User: What surface does this antibody Fv cover on its target, an HTH ArsR-type domain-containing protein from a Marinimicrobia bacterium?

Target: MTQTDSYIIEDRKVLKEIVDITRQKIVCQLYDNPLTAEDIAITINFPQEKIYYHLKKLEAAGIIQSEHAGVVNGINQKHYLNVAKNIIVKMDMLKPSSDQEDKKFIQNVLSEDHLKVISLVDQITGYNEEPIKPVLRSKTLNVPEKKYREIAAQLKKIYDQLESTQTGDKKPDTVSVHLDIKFFIFNKSSKKH

Starting Fv: VH: QVQLQQSGAELVRPGTSVKVSCKASGYDSAGRVIQWIKQRPGQGLEWIGVILASNDRTDYNANFKGKATLTADKSSSIVYMQLSSLTSDDSAVYFCARNGVDEHVGFSYWGQGTTLTVSS VL: DVVMTQTPLSLPVSLGDQASISCSSSQSLDDDDGNTYLHWYLQKPGQSPKLLIYKASNRASGVPDRFSGSGSGTYFTLKISRVEAEDLGVYFCSQRYQLPPTFGGGTKLEIK

Modelled complex:
Amino acid sequence: MTQTDSYIIEDRKVLKEIVDITRQKIVCQLYDNPLTAEDIAITINFPQEKIYYHLKKLEAAGIIQSEHAGVVNGINQKHYLNVAKNIIVKMDMLKPSSDQEDKKFIQNVLSEDHLKVISLVDQITGYNEEPIKPVLRSKTLNVPEKKYREIAAQLKKIYDQLESTQTGDKKPDTVSVHLDIKFFIFNKSSKKH
Amino acid sequence: QVQLQQSGAELVRPGTSVKVSCKASGYDSAGRVIQWIKQRPGQGLEWIGVILASNDRTDYNANFKGKATLTADKSSSIVYMQLSSLTSDDSAVYFCARNGVDEHVGFSYWGQGTTLTVSS
Amino acid sequence: DVVMTQTPLSLPVSLGDQASISCSSSQSLDDDDGNTYLHWYLQKPGQSPKLLIYKASNRASGVPDRFSGSGSGTYFTLKISRVEAEDLGVYFCSQRYQLPPTFGGGTKLEIK
Repeated sequence: MTQTDSYIIEDRKVLKEIVDITRQKIVCQLYDNPLTAEDIAITINFPQEKIYYHLKKLEAAGIIQSEHAGVVNGINQKHYLNVAKNIIVKMDMLKPSSDQEDKKFIQNVLSEDHLKVISLVDQITGYNEEPIKPVLRSKTLNVPEKKYREIAAQLKKIYDQLESTQTGDKKPDTVSVHLDIKFFIFNKSSKKH
Repeated sequence: QVQLQQSGAELVRPGTSVKVSCKASGYDSAGRVIQWIKQRPGQGLEWIGVILASNDRTDYNANFKGKATLTADKSSSIVYMQLSSLTSDDSAVYFCARNGVDEHVGFSYWGQGTTLTVSS
Repeated sequence: DVVMTQTPLSLPVSLGDQASISCSSSQSLDDDDGNTYLHWYLQKPGQSPKLLIYKASNRASGVPDRFSGSGSGTYFTLKISRVEAEDLGVYFCSQRYQLPPTFGGGTKLEIK
């Protein structure tokens, strides 16, 4: 089985299959090596017979792929793998205010991001040095919505530029960077308040 | 084609330990996931636990935590079950078993069984 | 744990009779697609259990068509249309849909 580099989920029906917590755990196991249903179920501590329901949903949604290996006589052991090395969920397709699964998915993503940064704290270089100082700021601001939209567009461009600079391979003059951007409107008054 | 061959019968004293083996053959994945089941006369079947031999992950029935320990020899297709602090309640036939593949679920392949007699 | 209850505990029959064995579970064994994860095993004297029926109604390879399974949710039935001598032994129902896997107490099919 071969994987593409990235797969972007752009269909909400496909999206709803991956926001399920069990299917997220399954997808997390299937990036690097093909695994059997038994391997996955034991690894995520989930009942083996329940795993087939989720694997069928993911395969039908086009998120994972399978092939048979090894067994003579028509009873083949399927091995599963993600269709891409990166499975990308567009966060703007989620409806956390009206869908509890979408809300839980976003909360899980934020929690995992937070834990990742915590795990890297002792590896952050330049923390006390100028001008290459790590940017670890959090602020809640009141700004004009027009200005928010202008800045949001600029942040997208900066992110796209950084991502296009990615070399793929570590070279002697490269550094590893971690970038999290959380920039959103909340408590927006939609009417005359 | 898939076969599970278990070690022979054991007669042991209370308070000792015993190690039962299960060797899988038939194809490369046959020995990766092995389950263990206990059968006492008149008491039916009781699941003990499972081992994923590739990385030694295990899961146990709560009734067998501290009683059974599953291990695997990564250089072979052999899985072991050690039973510790043996009592007469441990006298039973012990089976290793393998799941069915894909949608052919259930315990599809069984070893021949190993009879354990704990004699005071 | 999911409790599996079998009835009867013993089922005496004459060869050629129809036999029926019941199994119930303390929780549903159905998935959202309508699959039912109840399995039947036959253990003949001196042998290991052998898978007979998987997913409530599917015969395992080599199992004669006189065996049929049915049921869903929490109640299941195994039927043998014409009992033969090779059918004698202990029948177990089993679930692996919830952890830990559990078995019914068994039904001994024996000659009157």

Expert: It covers a largely helical patch from Glu38 to Lys56, plus a loop around Asn76. Residues marked HC or LC belong to the binder's heavy or light chain, numbered sequentially along each; all others are the target's. Every structure and outcome here is a computed view of the interface, with no laboratory measurement behind it.

User: The starting Fv is our first template. What does HC aspartate 102 to histidine do?

Expert: Asp102 of the HC hydrogen-bonds with Tyr52 and the Lys78 backbone. The substitution is predicted to be harmless. Histidine only grazes Tyr52 and Asn76, so those bonds seem dispensable. The template stays.

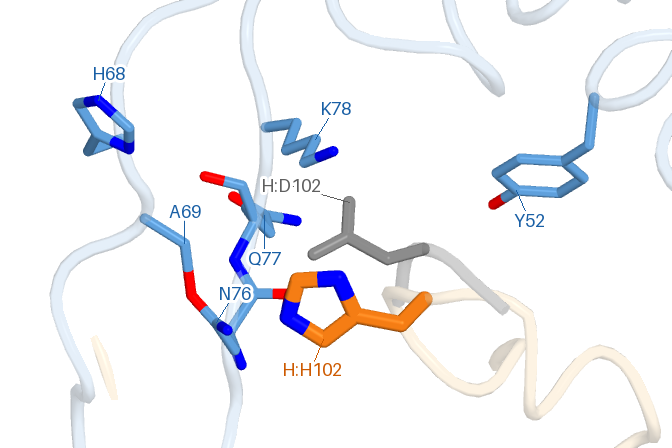
HC aspartate 102 to histidine near Tyr52, Asn76 and Lys78, with the old side chain gray, the new orange and target residues blue. In every panel, a dashed line is a polar contact in that particular model; a bond that most other predictions lack is treated as absent in the text.

User: What about LC tyrosine 37 to glutamate with LC tyrosine 97 to asparagine?

Expert: The tyrosines rest against Glu49 and Lys50, respectively. This step is predicted to be harmful, and no reliable pose emerges. Losing aromatic packing may matter, but neither substitution can be singled out.

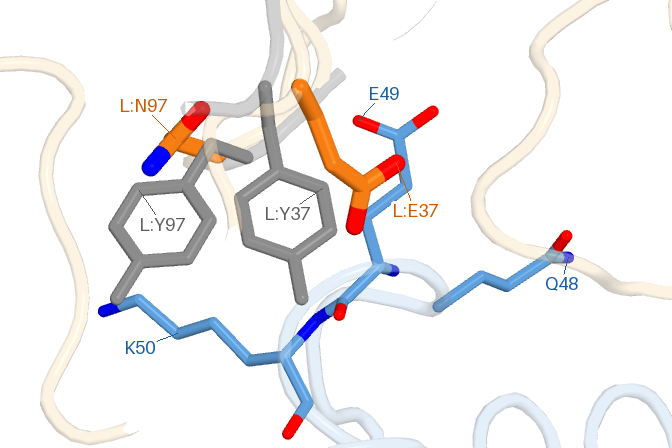
LC tyrosine 37 to glutamate and tyrosine 97 to asparagine, overlaid on the template's pose near Glu49 and Lys50.

User: And HC histidine 104 to glycine with LC arginine 96 to methionine?

Expert: The histidine has no lasting target contact, while the arginine hydrogen-bonds to Gln48 and salt-bridges Glu49. Together the substitutions are predicted to be helpful, and both enter the template. Each new residue merely brushes Glu49 and its neighbors, but LC Tyr37 and LC Tyr97 gain contacts with Lys50. The loops may settle differently, though this step cannot divide the credit.

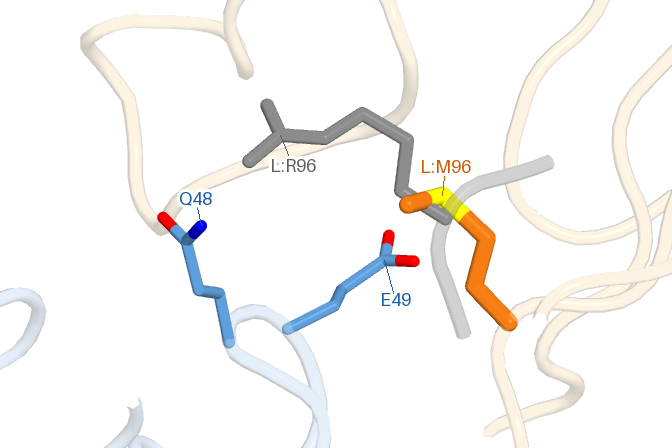
LC arginine 96 to methionine beside Gln48 and Glu49.

User: How does HC valine 33 to alanine fare?

Expert: The valine lies against Glu38 and Ile42. Trimming it is predicted to be helpful, so alanine is carried forward. Its backbone hydrogen-bonds to Glu38, and HC Asp28 gains bonds to the Gly74 and Asn76 backbones. A smaller side chain probably lets this loop approach more closely.

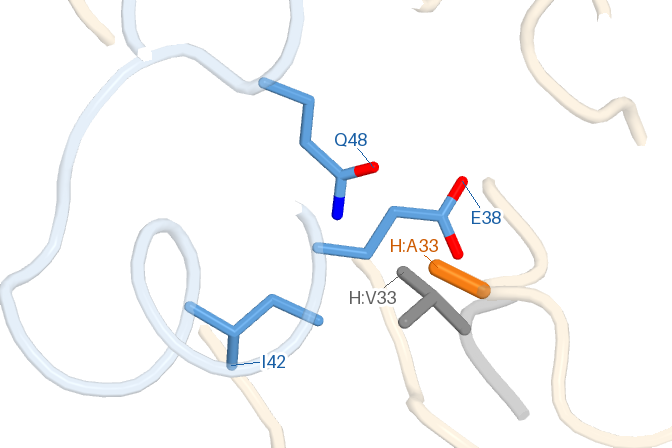
HC valine 33 to alanine near Glu38, Ile42 and Gln48.

User: What happens with HC threonine 58 to alanine?

Expert: The threonine hardly reaches Ile42. The change is predicted to be neutral. Alanine is equally distant, suggesting a peripheral position, and the template keeps threonine.

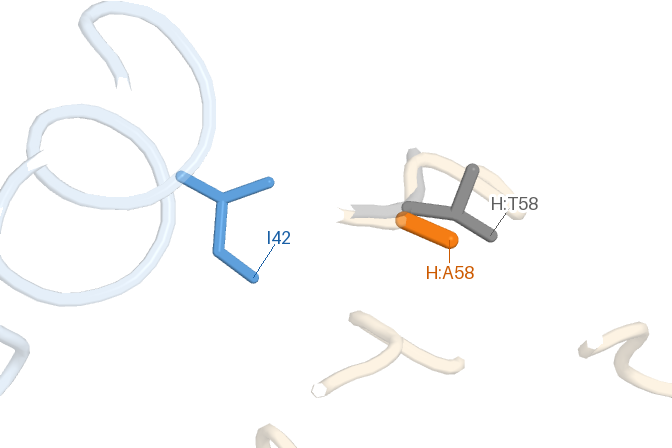
HC threonine 58 to alanine near Ile42.

User: Take HC arginine 32 to threonine with HC valine 105 to histidine.

Expert: The arginine salt-bridges Glu38, bonds to the Asn76 backbone and leans on Gln77; the valine skims Glu49. The pair is predicted to be harmful. Threonine retains only faint contacts, and histidine adds nothing evident. The lost arginine network is a plausible cause, though it is not isolated.

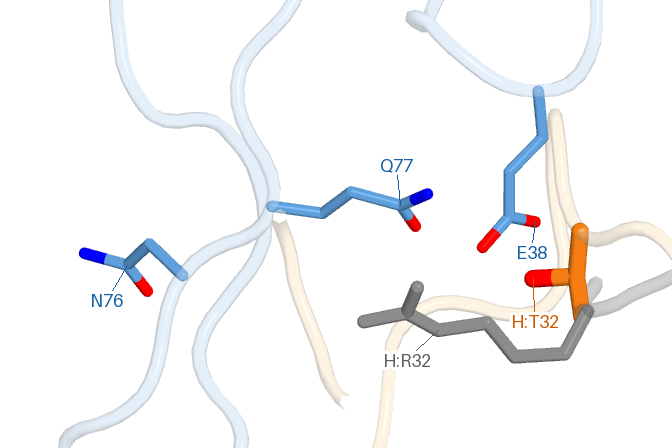
HC arginine 32 to threonine among Glu38, Asn76 and Gln77.

User: And HC valine 50 to isoleucine?

Expert: This valine sits against Ile42. Enlarging it is predicted to be harmless. Isoleucine keeps that hydrophobic contact and also reaches Gln48, so there seems to be room without reward. Valine stays.

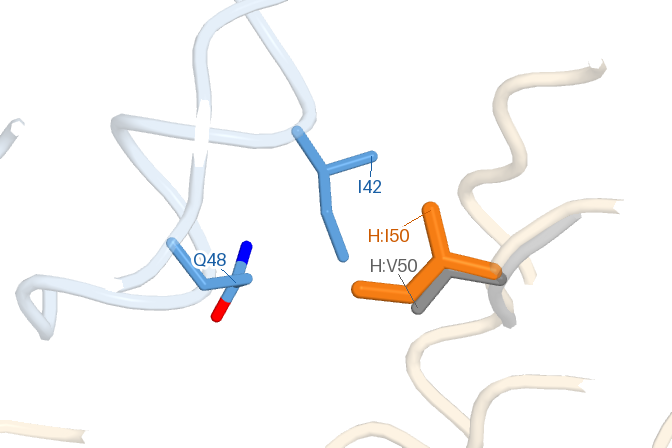
HC valine 50 to isoleucine beside Ile42 and Gln48.

User: What about HC leucine 52 to glutamate with LC tyrosine 37 to glutamine?

Expert: The leucine contacts Asp39, and the tyrosine spans Glu49 and Lys50. This combination is predicted to be very harmful, leaving no trustworthy pose. Glutamate may repel Asp39 while glutamine gives up the ring's packing; either could be responsible.

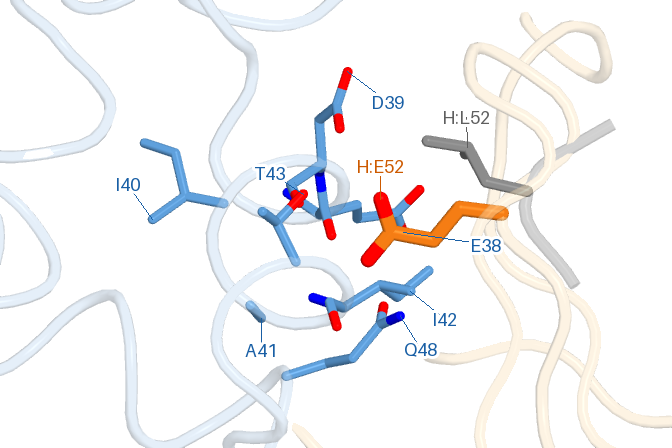
HC leucine 52 to glutamate, overlaid on the template's pose near Glu38, Asp39 and Ile42.

User: Suppose HC glycine 104 to histidine restores the original residue.

Expert: The glycine lightly touches Glu49 and Tyr52. Reverting is predicted to be harmful. Histidine finds no stable partner, and HC Asp28 loses its bonds to the target loop. Glycine therefore contributes in its own right, perhaps by permitting a backbone shape that histidine disfavors.

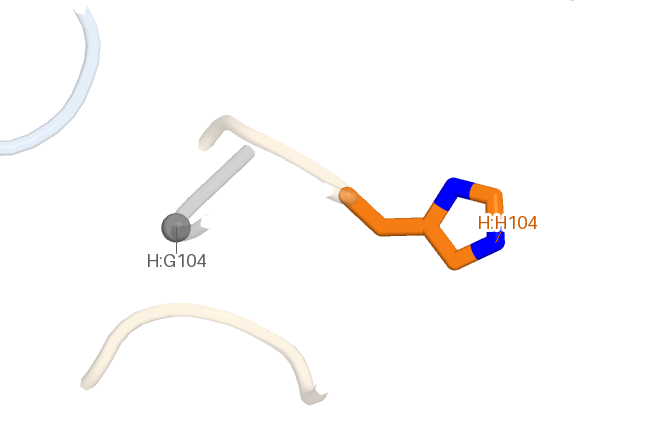
HC glycine 104 to histidine, with the template overlaid on the variant's pose.

User: How about LC tyrosine 97 to aspartate?

Expert: The tyrosine lies along Lys50. Aspartate is predicted to be helpful and joins the template. It makes a salt bridge and a backbone hydrogen bond with Lys50, while HC Gln35 and HC Asn99 gain bonds to Gln48. Charge pairing likely suits this lysine, something the earlier asparagine could not offer.

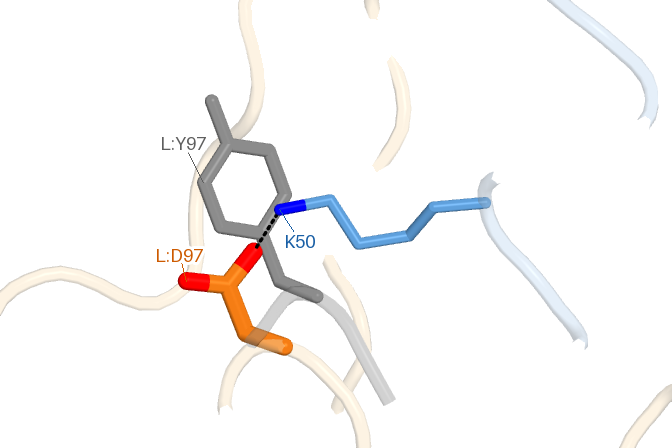
LC tyrosine 97 to aspartate beside Lys50.

User: And HC asparagine 99 to phenylalanine?

Expert: The asparagine hydrogen-bonds to Gln48. Replacing it is predicted to be harmless. The ring settles against Gln48 and Glu49, apparently trading a polar bond for comparable packing. The template is unchanged.

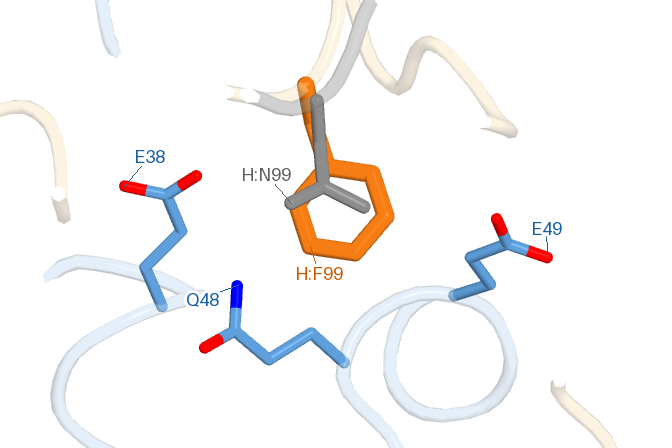
HC asparagine 99 to phenylalanine near Glu38, Gln48 and Glu49.

User: What does LC aspartate 31 to phenylalanine do?

Expert: This aspartate touches and salt-bridges Lys50. The step is predicted to be neutral, so it is not kept. Phenylalanine contacts Lys50 and Tyr53, which may offset the lost charge, especially with LC Asp97 still nearby.

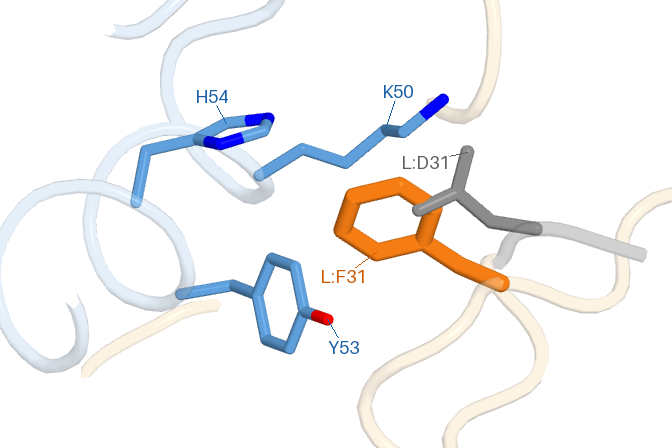
LC aspartate 31 to phenylalanine near Lys50, Tyr53 and His54.

User: Consider HC aspartate 28 to isoleucine with HC valine 105 to tryptophan.

Expert: The aspartate rests on Asn76, and the valine just reaches Glu49. Together these are predicted to be severely harmful, with no dependable pose. Tryptophan might crowd the helix, or isoleucine might suit the polar loop poorly, but there are no contacts to decide between them.

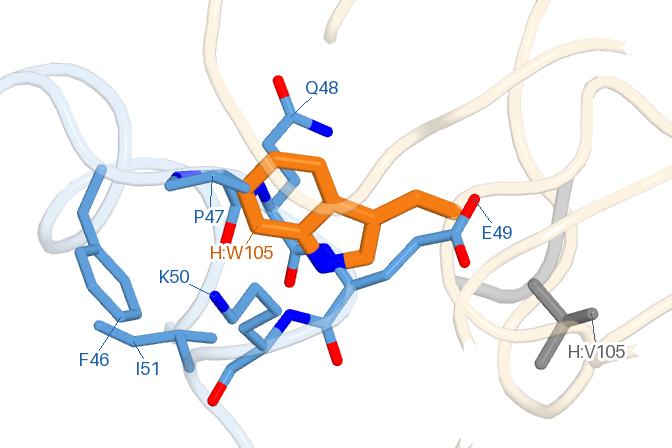
HC valine 105 to tryptophan, overlaid on the template's pose near Gln48, Glu49 and Lys50.

User: What about LC tyrosine 37 to aspartate alone?

Expert: The ring covers Glu49 and Lys50. Its replacement is predicted to be harmful. Aspartate puts negative charge near Glu49, and two other LC contacts with Lys50 disappear. Repulsion probably contributes, but lost aromatic packing is what this shares with the glutamate and glutamine variants.

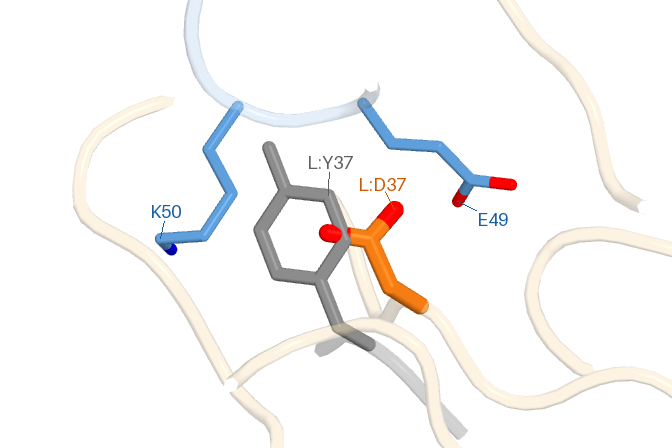
LC tyrosine 37 to aspartate beside Glu49 and Lys50.

User: And HC glutamate 103 to methionine with LC leucine 99 to tyrosine?

Expert: The glutamate salt-bridges Lys56 and touches Tyr52; the leucine nestles against Asn45, Phe46 and Pro47. The step is predicted to be strongly harmful. Methionine makes no persistent contact and tyrosine keeps only Asn45, so both losses may contribute.

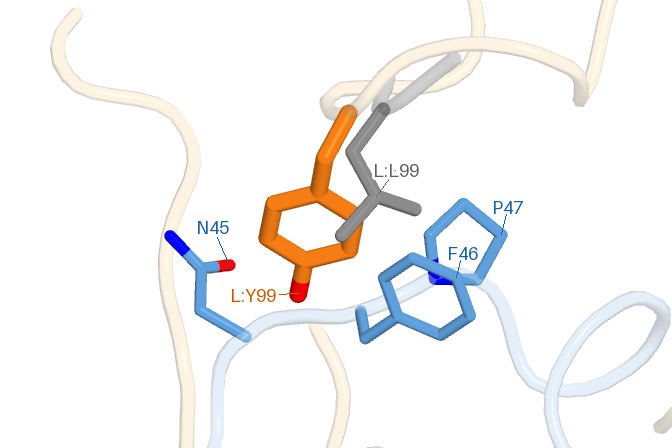
LC leucine 99 to tyrosine near Asn45, Phe46 and Pro47.

User: How does LC leucine 99 to proline fare by itself?

Expert: The leucine holds that same three-residue loop. Proline is predicted to be harmful. It touches only Pro47, and LC Asp31 loses its salt bridge to Lys50. Leucine's shape seems to fit this loop better than either replacement.

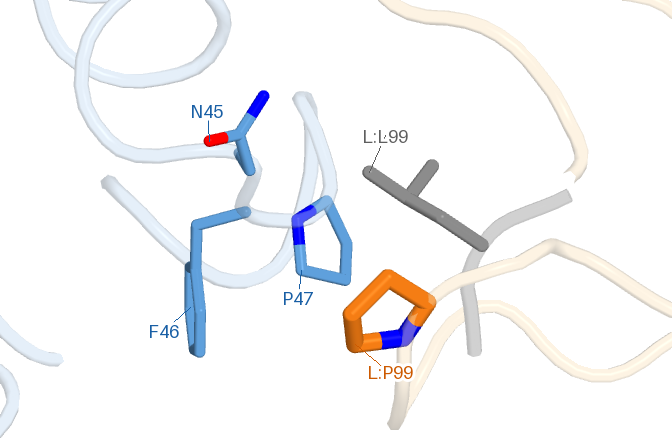
LC leucine 99 to proline near Asn45, Phe46 and Pro47.

User: What about HC glycine 106 to methionine?

Expert: The glycine's backbone hydrogen-bonds to Glu49. Adding a side chain is predicted to be harmless. The bond survives, presumably because it needs only backbone, and methionine's extra contact with Gln48 and Glu49 brings no clear gain. Glycine stays.

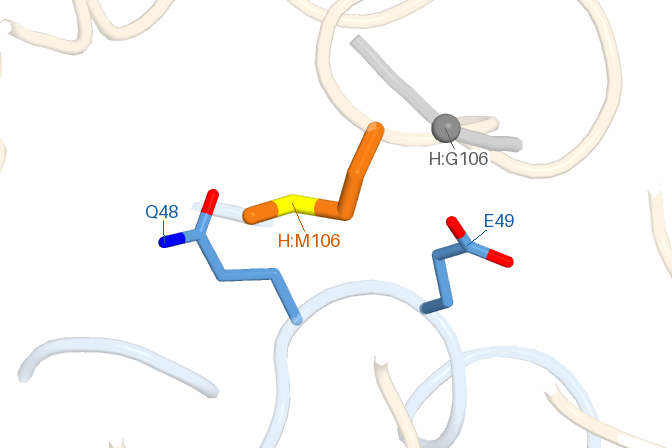
HC glycine 106 to methionine beside Gln48 and Glu49.

User: Which design comes out best?

Expert: The template carrying HC valine 33 to alanine, HC histidine 104 to glycine, LC arginine 96 to methionine and LC tyrosine 97 to aspartate. It is predicted to be far better than the start, with moderate confidence in its interface.

Final Fv: VH: QVQLQQSGAELVRPGTSVKVSCKASGYDSAGRAIQWIKQRPGQGLEWIGVILASNDRTDYNANFKGKATLTADKSSSIVYMQLSSLTSDDSAVYFCARNGVDEGVGFSYWGQGTTLTVSS VL: DVVMTQTPLSLPVSLGDQASISCSSSQSLDDDDGNTYLHWYLQKPGQSPKLLIYKASNRASGVPDRFSGSGSGTYFTLKISRVEAEDLGVYFCSQMDQLPPTFGGGTKLEIK

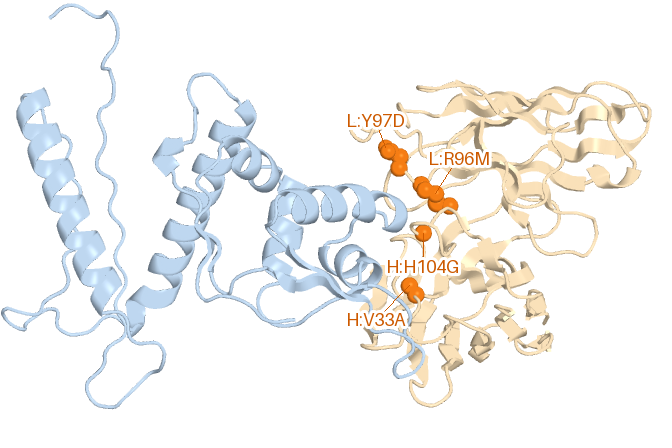
The final complex, with the target pale blue, the binder pale orange and the substituted side chains as orange spheres.

User: So what does this target want from a binder?

Expert: The predictions favor an aromatic ring at LC 37 across Glu49 and Lys50, aspartate at LC 97 to pair with Lys50, and leucine at LC 99 against the Phe46 loop. They also favor small residues: alanine at HC 33 beside Glu38, and glycine at HC 104. HC Arg32 opposite Glu38 and HC Glu103 opposite Lys56 look worth keeping, though their evidence comes from paired substitutions, as does that for LC Met96. HC 50, 58, 99, 102 and 106 and LC 31 each tolerate the replacement tried. The predictions argue against negative charge beside Glu49 and, less certainly, against negative charge beside Asp39 or bulk at HC 105.